# Fitting a minibinder around a loop phenylalanine

A phenylalanine on a loop of the target, a bacterial metal-binding protein, offers its aromatic ring to a 65-residue minibinder. Every structure here, and every gain, loss or tie, comes from computation rather than measurement.

Target: MPSLSFVVEEGGTGMPTPFEAQLREAGVYEYGEVSPGDIEFTQEVRELCKANKCGLYGKTWACPPAVGTVEECRLRCLCYKTMLVFSGKYDIARPFDYKAMHSGMVDFRRVARNVGAAARDHWSDFLLLANEGCDTCEVCTYPDSPCRFPEKFHAALEGYGIYVFKLARQAGLRYDNGDLTITFFGALLHN

Starting binder: MGQTMRPPLDMIQEMLDSGEVTKEQLEDLYNFLTNLAFAFFPSKEEVEWADELIERIEEMLEEMQ

Predicted complex (target, then binder):
């Protein structure tokens, strides 16, 4: 359950009622709010993104280097008053069930896109991040041309230098949801 | 405050050491380590360990051909 600090009145009044229903319809499992100013952005996480060779580094608008330096990512996030962290939880049949894990990742990217679509009803400016980068196109236009589908775009949390495990805990979300599950995380930053 | 879960690499190591993994399990581990593990490995040391496990799995898969 999300909660807000009662120290300062500005910025934190809670989520519009229709948006909460839209999150459930999108397939969000848990969600919580944090201040972007409380989030750690580290070069160490960014270096792990590059070292893990996920296949997308340097190939999409959603990943480094396209998203900018860690400091640029941090400053971009700090333009927003609220970071809504959200998750999707998926069952798998056995430890390291890759087919089910991959299917969950594909489903979660759809959840993230649906969250972005819903956010447009409520905010004219927002930033959407999620585990892994965008996979909307078979081949990304980066670096040669602008993104083809900016309305479906989300950037990678890890590429921003955000340590997802810590983010989940700060937002009050369970990182581990029990045996034979996998959980993915996203974040919507808005004013 | 949550506690860290046991790292996936420890689990993978134990599975490989058991001597009882199937070809299908080895393929799953390979795909996990090469395509999804990025989100689960927070350190350079774990990336290096993952690379060692990938190599070991490749050898085991070759022996099953």

That ring is the target's Phe96. The binder's first two helices surround it with Pro8, Met11, Ile12, Met15, Leu29 and Phe32, and the second continues past the target's Tyr98 and Met101. Each step makes replacements in the binder and is compared with the baseline, the best design so far.

## The second helix and its flanks

Step 1, F40Y, leaves the modelled interface about as good as before, so the baseline stays. Like the phenylalanine, the tyrosine packs on the target's Ile182. It adds a backbone hydrogen bond to Tyr175, with no evident benefit.

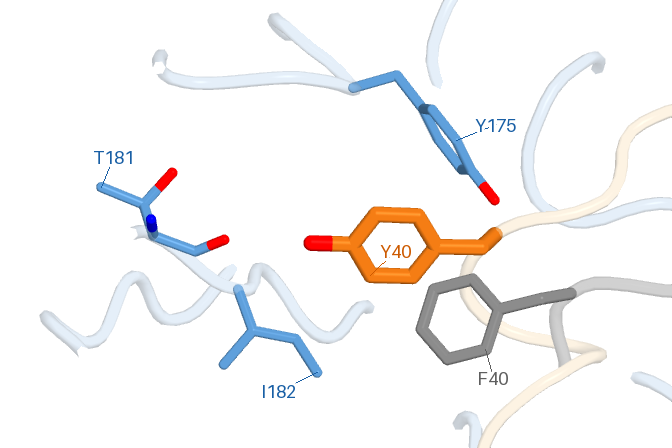
F40Y near the target's Tyr175 and Ile182, with the old side chain gray, the new one orange and target residues blue. Dashes in these pictures mark polar contacts in a single prediction; a bond that most other predictions lack is treated as absent in the text.

Step 2, A39Y, is predicted to stabilize the complex and joins the baseline. Alanine only grazed the target, whereas tyrosine packs against its Asn131, Glu132 and Glu158 and hydrogen-bonds to Glu132. The ring probably fills spare room while its hydroxyl suits the polar surroundings.

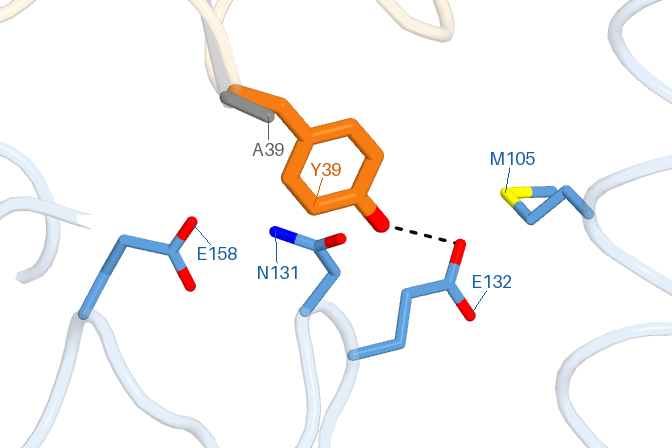
A39Y with the target's Met105, Asn131, Glu132 and Glu158.

In step 3, with E24D, P42D and K44W, the modelled interface deteriorates, and the trio is dropped. The pose shifts, Asp42 hydrogen-bonds to the target's Tyr163, and Trp44 finds Glu47 and Ala51. However, the binder loses Glu24's salt bridge to the target's Arg94, perhaps because aspartate is too short there.

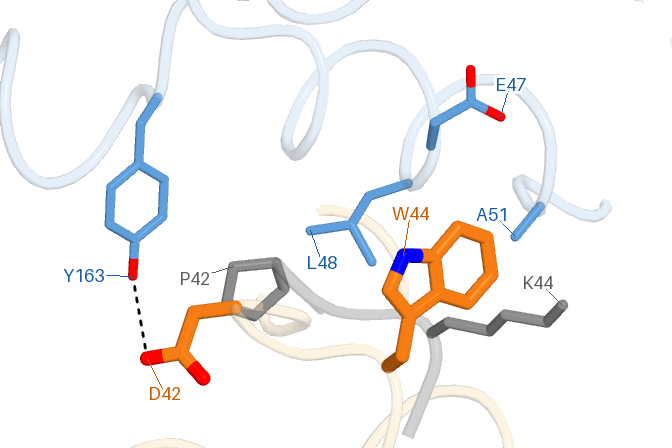
P42D and K44W with the target's Glu47, Ala51 and Tyr163.

Step 4 combines E24M, D28H, F41E and D51K, which are predicted to destabilize the complex severely and are discarded. No reliable pose emerges. The binder's Glu24 and Asp28 both paired with the target's Arg94, and Asp51 with its Lys53, so removing these acids is a plausible cause.

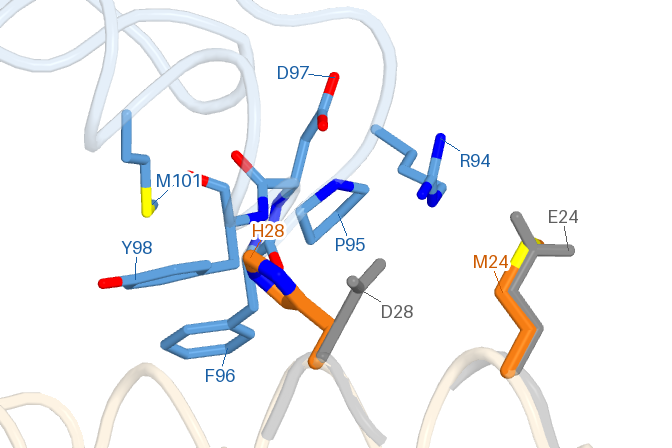
D28H and E24M laid onto the earlier pose, near the target's Arg94, Phe96 and Tyr98.

With F38P in step 5, the modelled interface deteriorates, and phenylalanine stays. Proline still packs on the target's Lys53 and adds Asn52, so the contacts do not explain the decline. Proline may strain the helix in this setting.

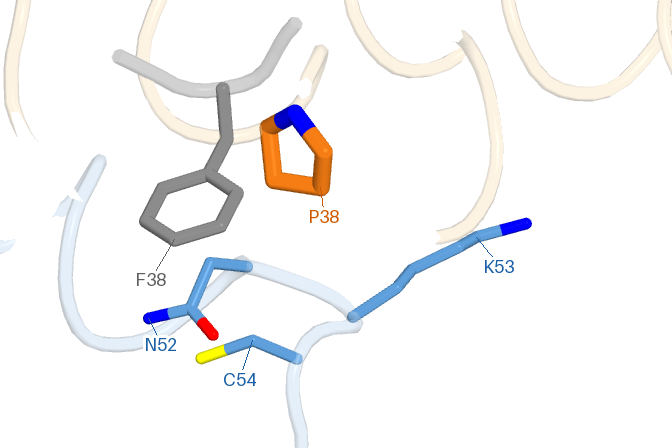
F38P beside the target's Asn52 and Lys53.

## Around Phe96

Step 6 brings M15F, F32E and F40Y, and the modelled interface deteriorates sharply, leaving the baseline in place. The binder's position becomes uncertain. Met15 and Phe32 both lay against the target's Phe96, and Phe32 also met Met101. Since F40Y alone was neutral earlier, suspicion falls on the other two, especially a charge entering this oily patch.

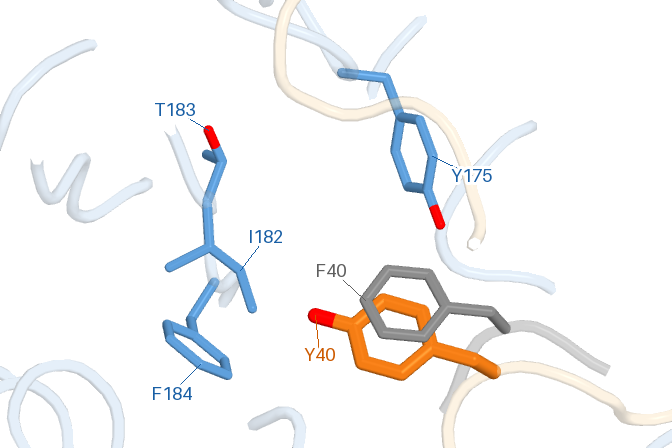
F40Y laid onto the earlier pose, near the target's Tyr175 and Ile182.

M5L, E24W, L29D and F41N, in step 7, are predicted to destabilize the complex greatly, and none is kept. The model cannot place the binder with confidence. Glu24's bridge to the target's Arg94 is no longer possible, and an acid replaces the leucine that touched Phe96. Either could be costly.

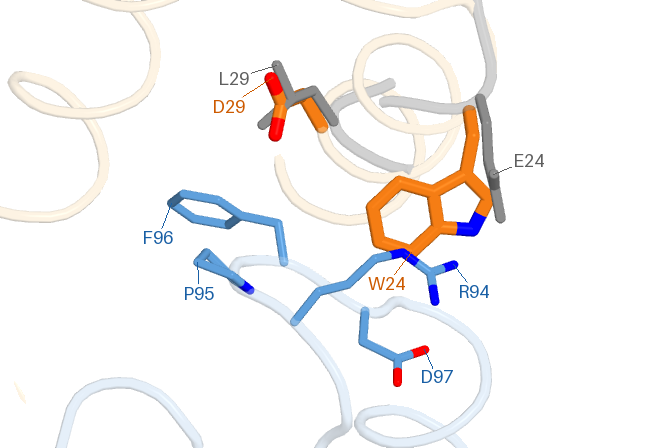
E24W and L29D laid onto the earlier pose, near the target's Arg94 and Phe96.

Step 8 tries P8E, L29F, F32Y and S43A, and the modelled interface deteriorates so badly that the set is dropped. There is no trustworthy pose. Pro8, Leu29 and Phe32 all touched the target's Phe96, so added charge and bulk may disrupt a close fit.

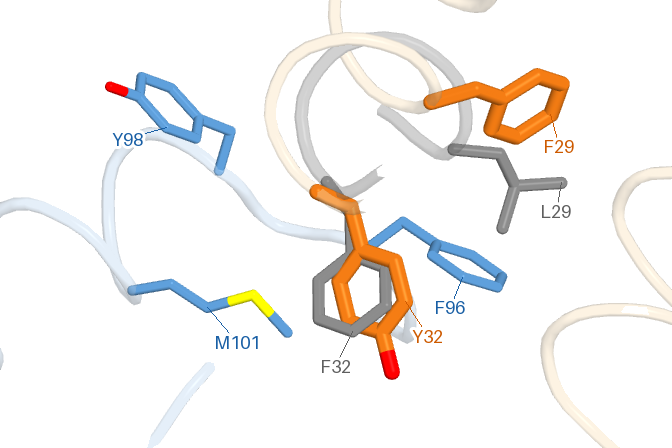
F32Y and L29F with the target's Phe96, Tyr98 and Met101.

## The binder's N-terminal region and connecting loop

G2N, in step 9, makes no appreciable difference to the predicted complex and is not retained. Glycine had no lasting contact, and asparagine merely brushes the target's Arg169.

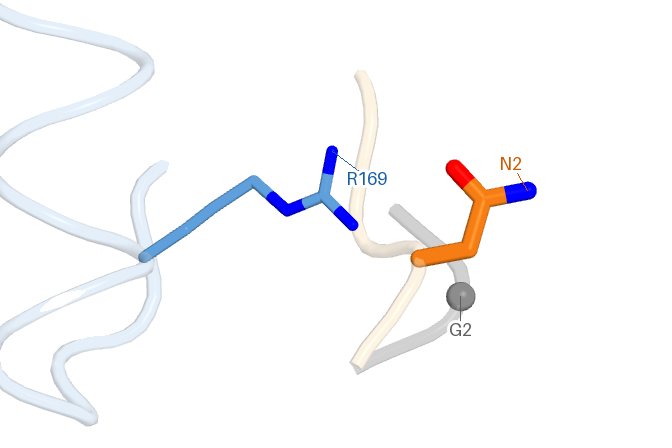
G2N near the target's Arg169.

Step 10, M11R, is also predicted to be neutral, so the baseline holds. Arginine preserves methionine's packing on the target's Phe96 and adds a salt bridge to Asp179. An exposed ion pair may barely repay the cost of shedding water.

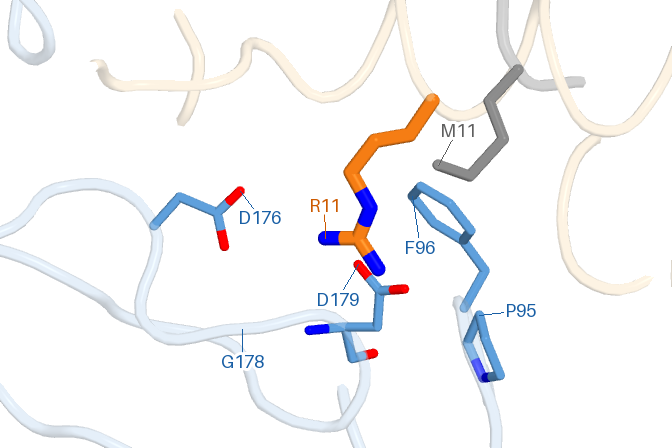
M11R with the target's Phe96 and Asp179.

In step 11, M11R, L29M, F38P and F41Q together are predicted to stabilize the complex, and all enter the baseline. Phe41 hardly reached the target's Leu48. Gln41 packs on Leu48, Tyr163 and Val164, and hydrogen-bonds to the backbone of Ile162 and Val164, a role well suited to an amide. Arg11 and Met29 maintain contact with Phe96, and Pro38 with Lys53.

The pose shifts, bringing the binder's Met1 and Gly2 to the target's Tyr163 and Thr4 to Phe165, while Pro42's packing and Asp51's salt bridge are lost. Gln41 is an appealing explanation, but it is not tested alone. F38P, unfavorable by itself, is accommodated in this company.

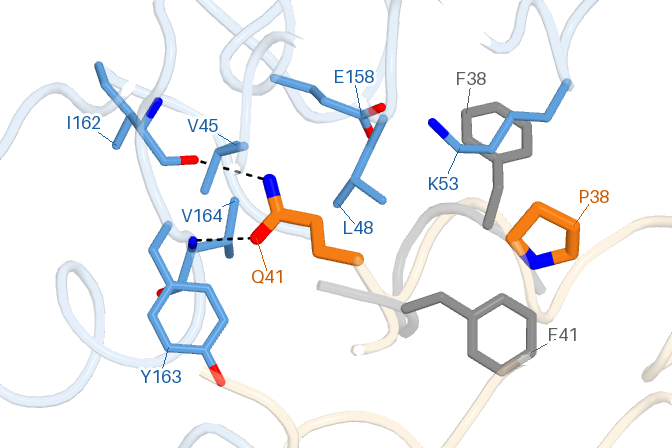
F41Q and F38P with the target's Leu48, Lys53, Ile162, Tyr163 and Val164.

## From Tyr98 to Tyr175

Step 12 introduces D28K, N31F and L36Y, which are predicted to destabilize the complex heavily and are set aside. No dependable pose is found. Lysine puts a positive charge where Asp28 paired with the target's Arg94. Larger rings may also crowd Tyr98, which both Asn31 and Leu36 touched.

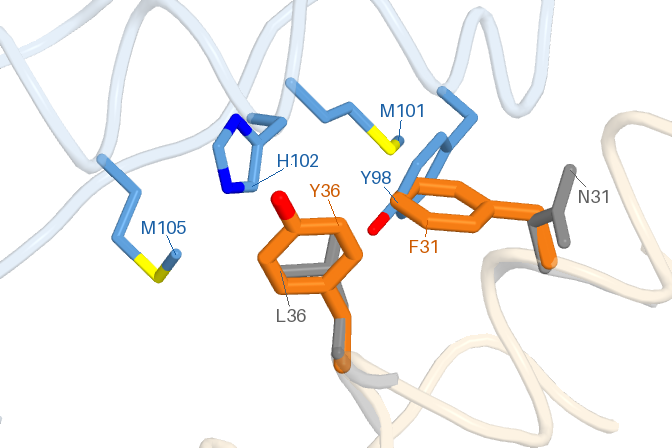
L36Y and N31F laid onto the earlier pose, near the target's Tyr98, Met101 and Met105.

With P8N, F40Y and V47I in step 13, the modelled interface improves, giving a new baseline. Asn8 takes over proline's contact with the target's Phe96. Tyr40 only skims Ile182, where phenylalanine packed, and Ile47 newly grazes Leu48. Elsewhere, the binder's Tyr39 gains packing on Asn131 and Phe184, and Asp28 on Tyr98, while Leu36 leaves Met105 and Pro38 leaves Lys53. The benefit may come from this resettling, since the replaced residues' own contacts explain little.

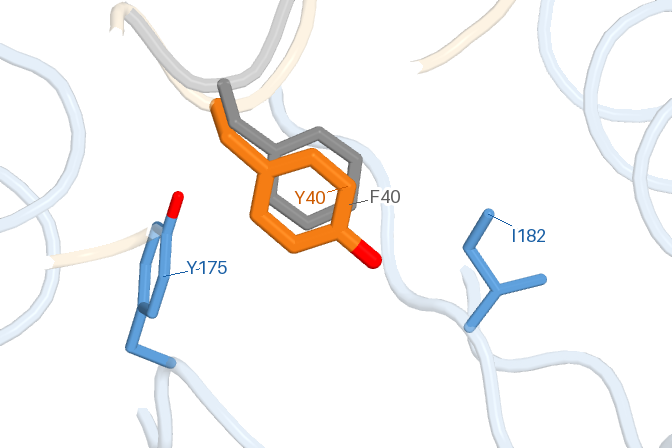
F40Y with the target's Tyr175 and Ile182.

Step 14, T4V, leaves the modelled interface essentially unchanged, and threonine stays. The similarly shaped valine keeps contact with the target's Phe165 and Tyr175 but loses Tyr163, suggesting that the hydroxyl matters little.

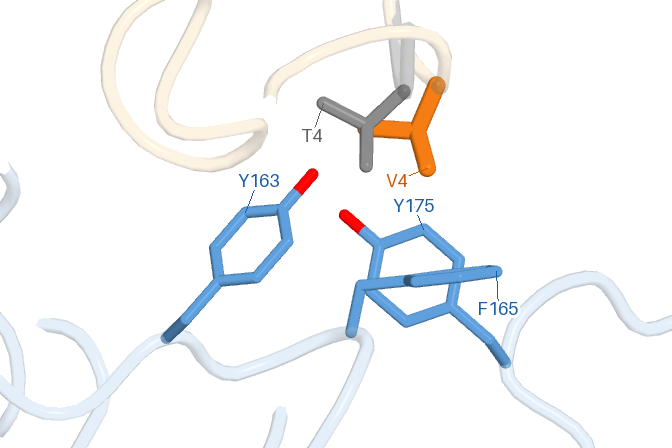
T4V with the target's Tyr163, Phe165 and Tyr175.

Under D28Q, L36M, I47V and D51E in step 15, the modelled interface deteriorates drastically, and the baseline stands. The pose again becomes unreliable despite fairly conservative chemistry. Glutamine lacks the charge Asp28 offered the target's Arg94, and methionine may fit Tyr98 and Met101 less well than leucine. Positions 47 and 51 had only marginal contacts.

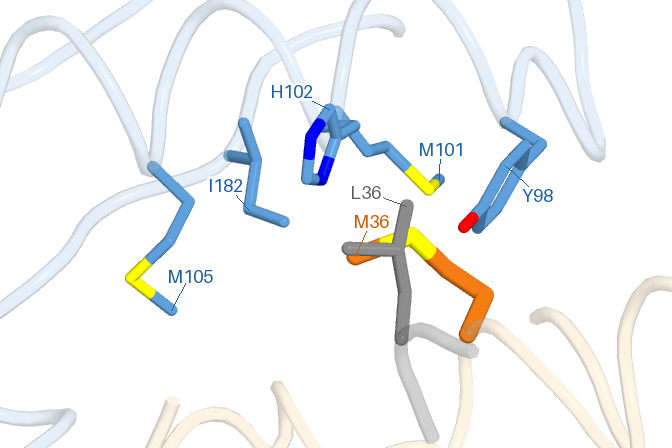
L36M laid onto the earlier pose, near the target's Tyr98, Met101 and Met105.

## What the target wants

The best design comes from step 13 and carries P8N, M11R, L29M, F38P, A39Y, F40Y, F41Q and V47I. Its interface is confidently modelled and predicted to be far better than the starting one.

Final binder: MGQTMRPNLDRIQEMLDSGEVTKEQLEDMYNFLTNLAPYYQPSKEEIEWADELIERIEEMLEEMQ

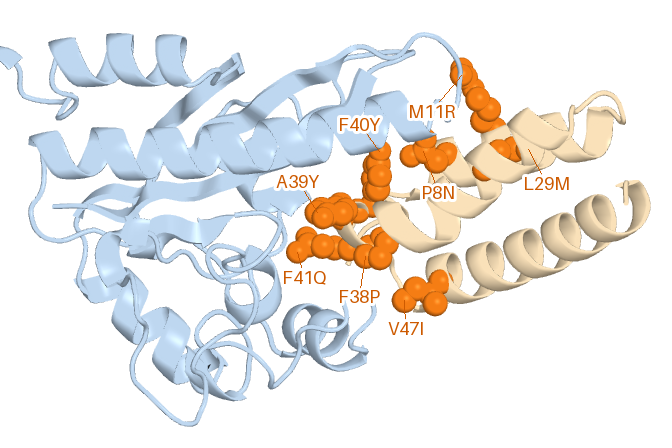
The final complex, with the target pale blue, the binder pale orange and side chains that differ from the start as orange spheres.

The predictions favor a largely nonpolar cradle for the target's Phe96, built from the binder's Ile12, Met15, Met29 and Phe32, with room for Asn8 and Arg11. They favor acids at binder positions 24 and 28 facing Arg94, and Asn31, Asn35 and Leu36 along Tyr98.

Farther along, they favor tyrosine at binder position 39, reaching the target's Glu132, the only replacement that helps on its own. Glutamine at 41 supplies hydrogen bonds to the backbone around Tyr163, where the binder's N-terminus also rests.

The models argue against acids or added bulk in the cradle, larger rings against Tyr98, and removing either partner of Arg94, though these warnings all come from combined replacements. An extra hydrogen bond or salt bridge alone does not guarantee a predicted gain.